Side-chain changes in a nanobody designed against a Nitrosocosmicus ABM domain protein

The target was an ABM domain-containing protein from Nitrosocosmicus. Its site was mostly helical, with a short stretch of strand, and mixed hydrophobic side chains with charged ones.

The target sequence was: MSENIHVRAEFLIKEDNVEQFKKLIREMSRAVEVNEPTTLVYQAYFNTDGTKCMVPETYVDSKAVISHNESDASKMILPKIFNIAKLNTLDVYGNPNNELKKLLVGFNSQIFNLYTGFSRKGE

The starting nanobody was: EVQLVESGGGLVRAGGSLRLSCAASLRPSDIRFQKIGWFRQDPGKEREFVAAINWMLGSTSYPDSVKGRFTISKDNARNAVYLQMNNLKPEDTAVYYCAVVSINSDDPRNANYWGQGTQVTVSS

In silico complex, binder last:
Amino acid sequence: MSENIHVRAEFLIKEDNVEQFKKLIREMSRAVEVNEPTTLVYQAYFNTDGTKCMVPETYVDSKAVISHNESDASKMILPKIFNIAKLNTLDVYGNPNNELKKLLVGFNSQIFNLYTGFSRKGE
Amino acid sequence: EVQLVESGGGLVRAGGSLRLSCAASLRPSDIRFQKIGWFRQDPGKEREFVAAINWMLGSTSYPDSVKGRFTISKDNARNAVYLQMNNLKPEDTAVYYCAVVSINSDDPRNANYWGQGTQVTVSS
Repeated sequence: MSENIHVRAEFLIKEDNVEQFKKLIREMSRAVEVNEPTTLVYQAYFNTDGTKCMVPETYVDSKAVISHNESDASKMILPKIFNIAKLNTLDVYGNPNNELKKLLVGFNSQIFNLYTGFSRKGE
Repeated sequence: EVQLVESGGGLVRAGGSLRLSCAASLRPSDIRFQKIGWFRQDPGKEREFVAAINWMLGSTSYPDSVKGRFTISKDNARNAVYLQMNNLKPEDTAVYYCAVVSINSDDPRNANYWGQGTQVTVSS
């Protein structure tokens, strides 16, 4: 059974904050890429005017999500992001362990358990 | 399972002060993604929002009925919040509840966890 955890976060950004949000999410993505080998995917996608951002993330397992959340990047950059943008949804796909479920309470996440499908590479 | 333990309620004369406490059984790394707040309830009425603090950002919110009289604060070491209630009035009499609300919730009344409540009685 796959232990991978997929996260989909949606941010809503006021027009005045779009450029600063883009700067912060780029900084976050770079820090994750350099420092977090158990984070397999961390990408940001914007709608046309930049007022919505979807952040798909993939982690090797529940522990990797917790490690990401406790990272220096998360502690230093996330407060800046939350100060200028609203996290509208954070949904989780996979089978999170109990420790991760406790963390997810803070985000009021919907959890979708794996039923079927495949992943190429790393799965 | 999250547990919330309120304390500090009691009987006080109008004009007096009380300090309520709420300890949450969350890890320090998890509590930073919470808003923690206070609600109060008169018999036969719905719970009324009193105060909230965003743990990550430290920002606070209050309704006009208590603004300037009540102050919410947090203690990172104890994973606790406090409600300092000054210049108490008879209409502040209620059961006060601690609540945990997700950081991304727009409605603090949508709490994930509630405490058992502590009685505050303000006499004339």

All structures and binding effects described here came from computation, and none was measured. In the starting model, the binder's CDR1 lay against target residues Asn69, Glu70, Glu99 and Leu103, CDR2 covered the target's Pro79 and Phe82, and CDR3 followed the target from Val105 to Asn108. Each step made one or more swaps in the best binder so far, called the parent sequence, and was judged against it.

The first step combined Asp30Asn, Ile103Leu and Asp106Tyr. Asp30 had grazed the target's Lys102 and Leu103, Ile103 had rested on target Phe82 with a backbone hydrogen bond to Gly106, and Asp106 had formed a salt bridge with target Lys86. The predicted effect was strongly negative. The variant could not be placed reliably on the target, and no single swap could be blamed.

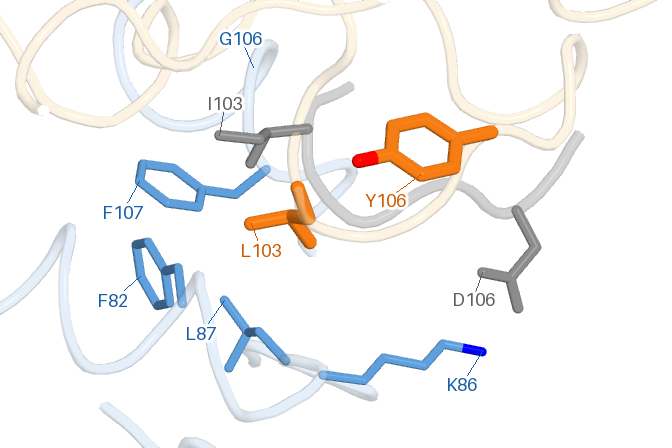
Ile103Leu and Asp106Tyr near target Phe82 and Lys86, with old side chains in gray, new ones in orange and target residues in blue. These views use one predicted model apiece and draw its polar contacts as dashes; the text goes by what most predictions agree on, which may be fewer bonds.

The second step made Ile31Leu, Asn104Gln and Asp106Glu. Ile31 had no lasting contact, Asn104 had lain against target Phe107 and hydrogen-bonded to its backbone, and Asp106 had paired with target Lys86. The set was predicted to be highly deleterious, and no dependable complex emerged. Lengthening two polar side chains may have misaligned them, although neither swap was isolated.

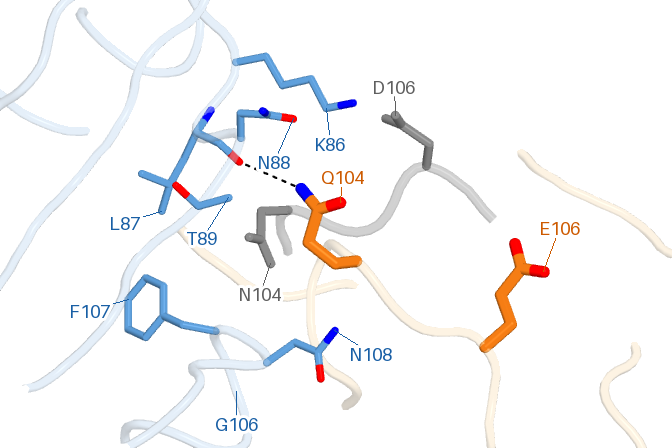
Asn104Gln and Asp106Glu near target Lys86, Asn88 and Phe107.

Arg32Gly, Phe33Tyr and Asn104Asp came next. Arg32 had bonded to the backbone of target Asn69, Phe33 had sat among the target's Asn69, Leu103, Gly106 and Phe107, and Asn104 had engaged that same Phe107. The predicted effect was large and negative. With the binding geometry unresolved, a looser CDR1 and a lost amide donor in CDR3 were only possible explanations.

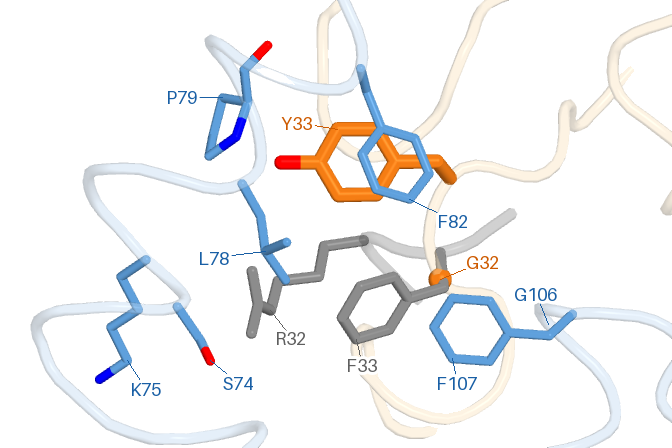
Phe33Tyr and Arg32Gly, overlaid on the parent's pose, near target Ser74, Leu78 and Phe107.

The fourth step joined Leu57Ile, Asp106Phe and Asn112Phe. Leu57 had touched target Pro79 and Asn83, Asp106 had held its salt bridge, and Asn112 had contacted target Val105 and bonded to its backbone. These swaps were predicted to be severely deleterious. No trustworthy arrangement was found, perhaps because phenyl rings could not replace the polar interactions.

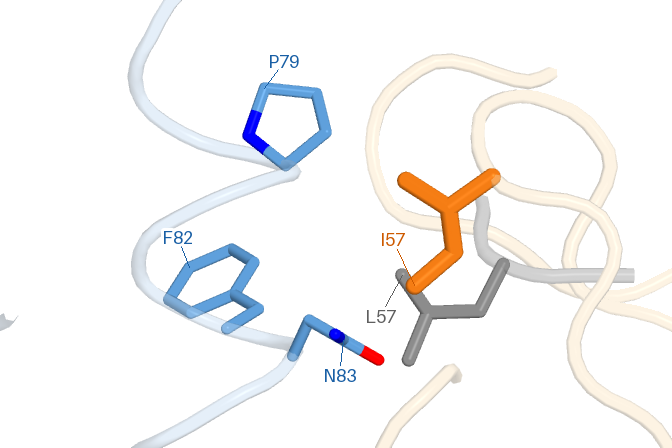
Leu57Ile beside target Pro79, Phe82 and Asn83.

Ser102Gly was then tried alone. The serine had hydrogen-bonded to the backbone of target Val105 and leaned on target Asn108. The predicted effect was negative, and the binder's position became uncertain. Glycine lacks a hydroxyl and frees the main chain, either of which could have unsettled CDR3.

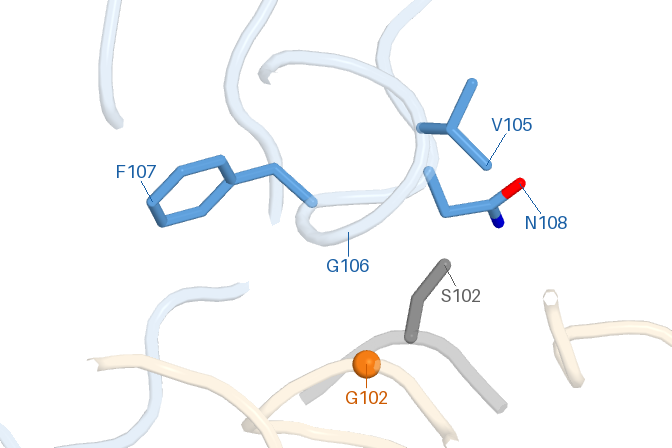
Ser102Gly beside the target segment from Val105 to Asn108.

The sixth step introduced Arg32Met, Phe33Ile and Asn104Phe. Arg32 and Asn104 had bonded to the target backbone at Asn69 and Phe107, respectively, and Phe33 had touched both of those residues. The combination was predicted to be strongly deleterious and gave no credible complex. The loss of side-chain hydrogen bonding, or of the ring at binder position 33, may have contributed.

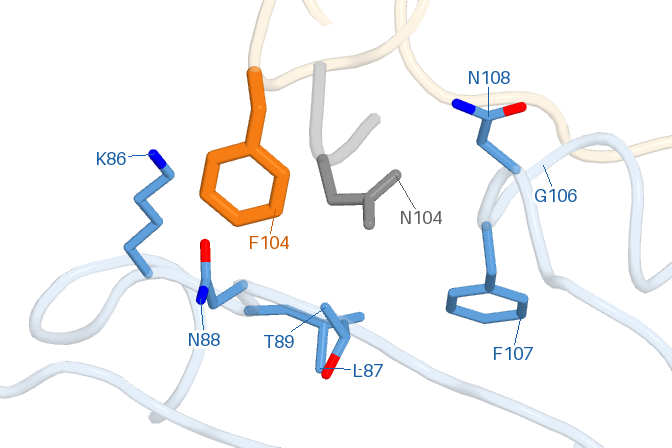
Asn104Phe, overlaid on the parent's pose, near target Leu87, Asn88 and Phe107.

Ser29Lys and Asn112Leu followed. Ser29 had hydrogen-bonded to target Glu70, and Asn112 to the backbone of target Val105. The predicted effect was sharply negative, with no settled binding mode. Although lysine complements glutamate in charge, it may have been too long here, and a leucine side chain cannot form hydrogen bonds.

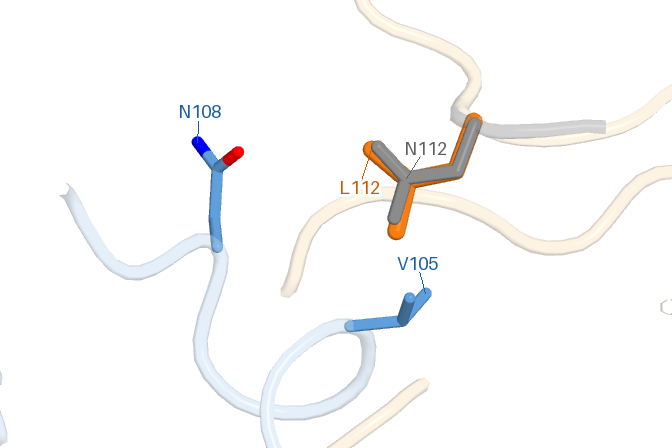
Asn112Leu, overlaid on the parent's pose, near target Val105 and Asn108.

The eighth step, Ile103Gln, changed the residue that met target Phe82 and paired its backbone with target Gly106. It was predicted to be highly deleterious, and the variant had no reliable placement. Since glutamine offers the same backbone groups, the likely cause was a polar amide arriving where a branched hydrocarbon had covered an aromatic ring.

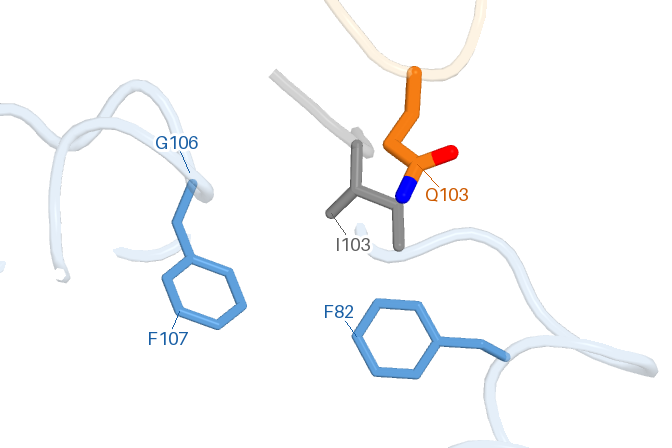
Ile103Gln, overlaid on the parent's pose, near target Phe82, Gly106 and Phe107.

Ser102Asp returned to the serine beside target Val105 and Asn108. The predicted effect was strongly negative, and no contacts could be assigned with confidence. Aspartate is larger, charged and normally unable to donate a hydrogen bond, so it probably suited this close approach to the target backbone poorly.

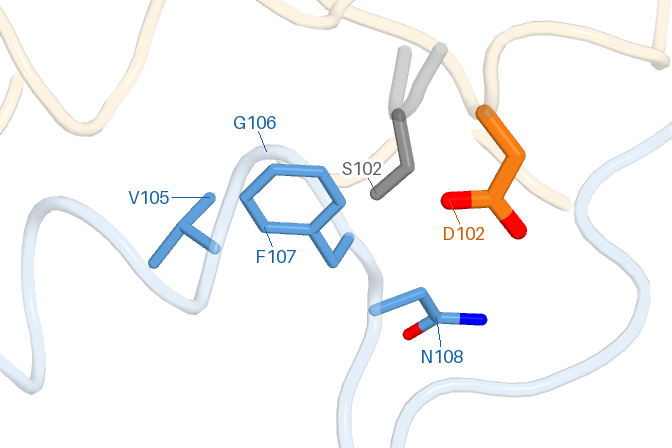
Ser102Asp, overlaid on the parent's pose, near target Val105 and Asn108.

The tenth step applied Gln34Phe and Val101Ile to the still unchanged parent sequence. Gln34 had only brushed target Val105 and Gly106, and Val101 had no steady contact. The pair was predicted to be beneficial and was carried forward. Phe34 settled against Val105 and Gly106, while Ile101 still had no regular partner. Elsewhere, Arg32 gained a hydrogen bond to target Ser74, Leu57 reached target Phe82 and Ile103 reached target Phe107, though Phe33 left target Gly106. Better coverage of a nonpolar patch was a plausible reason, but Ile101 might also have helped by shaping CDR3.

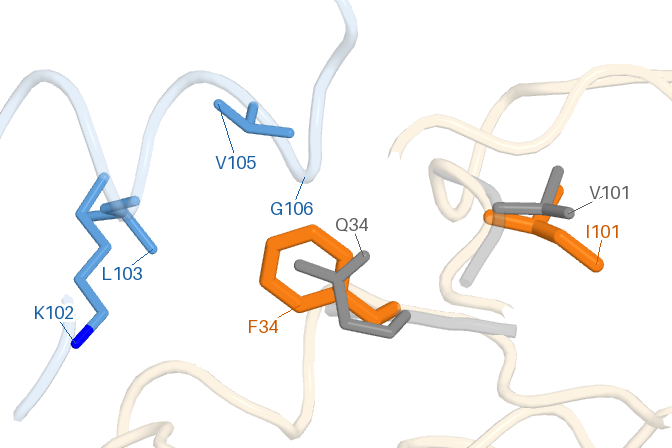
Gln34Phe and Val101Ile near target Val105 and Gly106.

Ser102Leu was made in this new parent, where the serine bonded to the backbone of target Val105 and touched target Gly106. It was predicted to be severely deleterious and left the complex undefined. Together with the glycine and aspartate results, this suggested a tight space suited to a small, uncharged polar side chain.

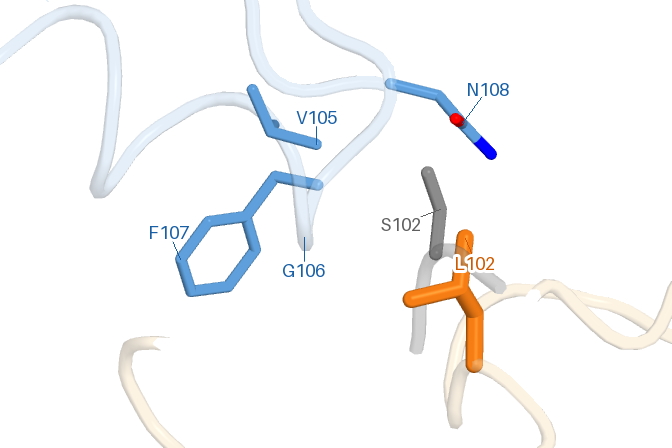
Ser102Leu beside target Val105, Gly106 and Asn108.

The twelfth step paired Asp30Leu with Met56Lys. Asp30 now rested on target Leu103, and Met56 lay across target Pro79 and Phe82. The predicted effect was large and negative, and no convincing orientation remained. Placing a charge on that hydrophobic patch may have been costly, although the leucine's share was unknown.

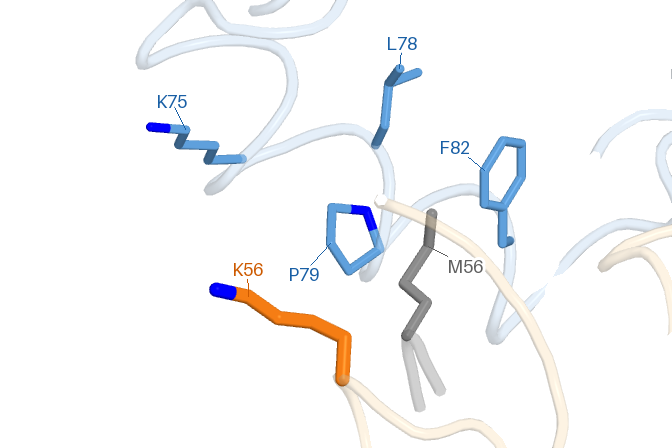
Met56Lys near target Lys75, Pro79 and Phe82.

Asp30Tyr next changed only the aspartate lying against target Leu103. It was predicted to be beneficial and entered the parent sequence. Tyr30 contacted the target's Lys102 and Leu103 and hydrogen-bonded to its Glu99, while binder Val2 gained contact with target Val105. Binder Arg27 lost its salt bridge to Glu99, and binder Ser102 its bond to Val105. The ring probably compensated by covering more of the helix, and removing a negative charge near Glu99 may also have helped.

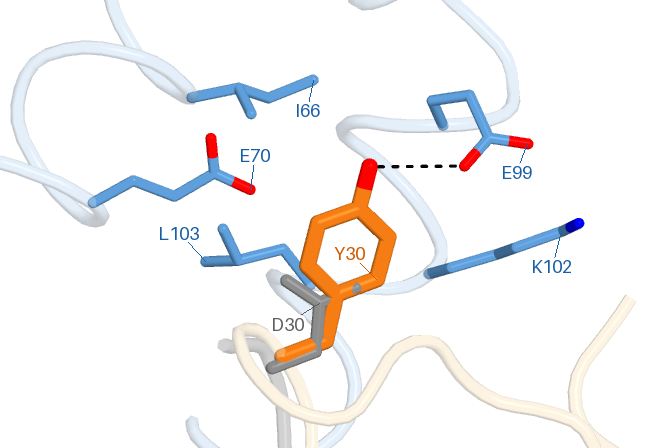
Asp30Tyr among target Glu99, Lys102 and Leu103.

The fourteenth step, Ser29Gly, replaced the serine that touched and hydrogen-bonded to target Glu70. The predicted effect was negative. Gly29 kept no stable contact with the target, suggesting that the pairing of hydroxyl and carboxylate had helped to hold CDR1.

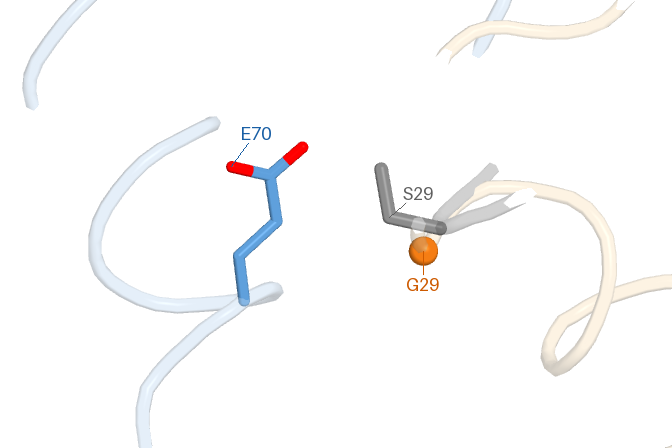
Ser29Gly beside target Glu70.

Phe33Tyr and Tyr113Phe were then combined. Phe33 had nestled among the target's Asn69, Leu78, Leu103 and Phe107, and Tyr113 had rested on its Val105. The pair was predicted to be about neutral and was not retained. Tyr33 kept those neighbours and added a bond to the Asn69 backbone, whereas Phe113 scarcely reached Val105. Binder Arg32 lost its bonds to target Asn69 and Ser74, and Asp106 went from a salt bridge to simple contact with target Lys86. Binder Asn112 gained a bond to the Val105 backbone and contact with target Asn108. Gains and losses apparently cancelled.

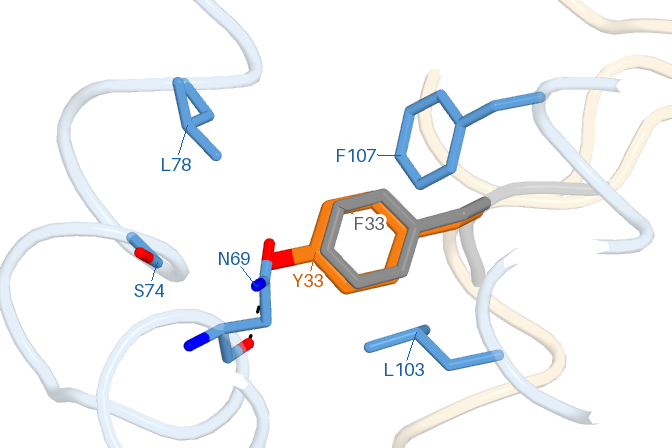
Phe33Tyr among target Asn69, Leu78, Leu103 and Phe107.

The sixteenth step made Tyr30Phe, Asp106Glu and Pro108Leu. Tyr30 had engaged target Glu99, Lys102 and Leu103, Asp106 had bridged to target Lys86, and Pro108 had no regular partner. The predicted effect was positive, and all three swaps were kept. Phe30 gave up the hydrogen bond but lay against the same residues and target Ile66. Glu106 touched Lys86 without a salt bridge, and Leu108 made no steady contact. Binder Arg27 recovered its bridge to Glu99, and Ser102 bonded again to target Val105 and touched target Gly106. Binder Val2 left Val105, and Asn104 lost a bond to the backbone of target Asn88. Removing the hydroxyl may have freed Glu99 for Arg27, but no swap could be credited alone.

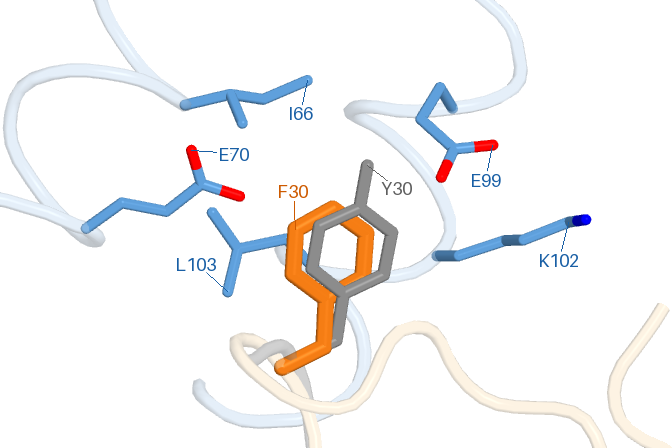
Tyr30Phe among target Ile66, Glu99, Lys102 and Leu103.

Tyr113Lys then replaced the ring resting on target Val105. It was predicted to be roughly neutral, and the parent sequence was unchanged. Lys113 found no lasting partner, while binder Asn104 regained its bond to the backbone of target Asn88. The tyrosine's contact was probably minor, or its loss was offset.

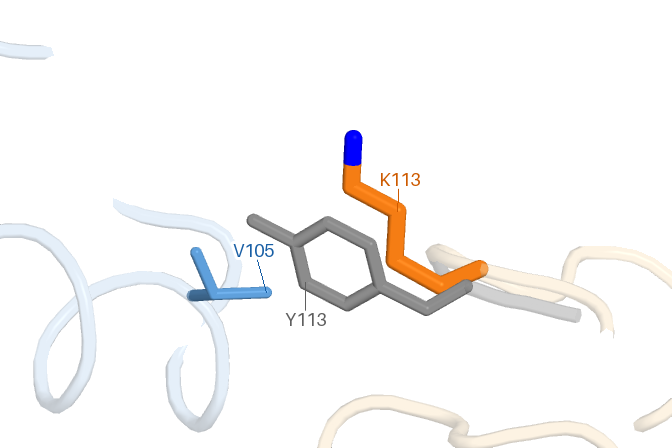
Tyr113Lys near target Val105.

The best design was therefore that of the sixteenth step, carrying Asp30Phe, Gln34Phe, Val101Ile, Asp106Glu and Pro108Leu relative to the start. Their combined predicted effect was strongly positive, and the interface was modelled with confidence.

Its sequence was: EVQLVESGGGLVRAGGSLRLSCAASLRPSFIRFFKIGWFRQDPGKEREFVAAINWMLGSTSYPDSVKGRFTISKDNARNAVYLQMNNLKPEDTAVYYCAVISINSEDLRNANYWGQGTQVTVSS

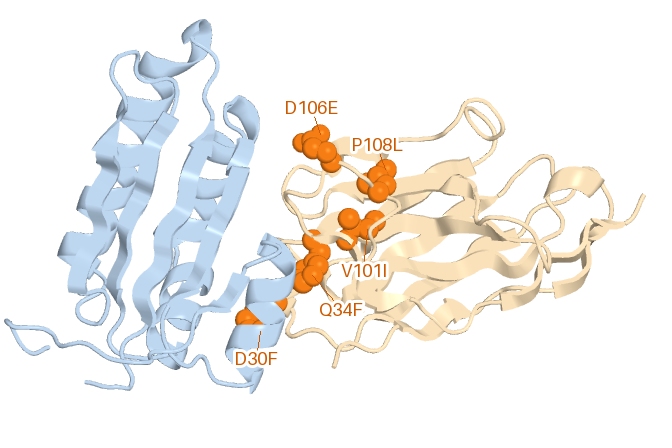
The whole final complex, with the target in pale blue, the binder in pale orange and side chains that differ from the start as orange spheres.

Overall, the predictions favored hydrophobic coverage of the target's helices, supported by closely fitted polar contacts. In CDR1, this meant aromatic rings at binder position 30, against target Lys102 and Leu103, at 33, against target Leu78 and Phe107, and probably at 34, over target Val105 and Gly106. The target's Phe82 was covered by the binder's Ile103, Met56 and Leu57, with the clearest evidence for a nonpolar side chain at 103. Serine was preferred at binder position 29, facing target Glu70, and at 102, beside the target backbone. Binder Asn104 also appeared worth keeping, though it was never changed alone.

The predictions disfavored glycine in place of either serine, bulk or negative charge at binder position 102, a polar side chain at 103 and, less certainly, a charge at 56. Binder position 113 tolerated change, and the salt bridge to target Lys86 did not appear essential for predicted binding.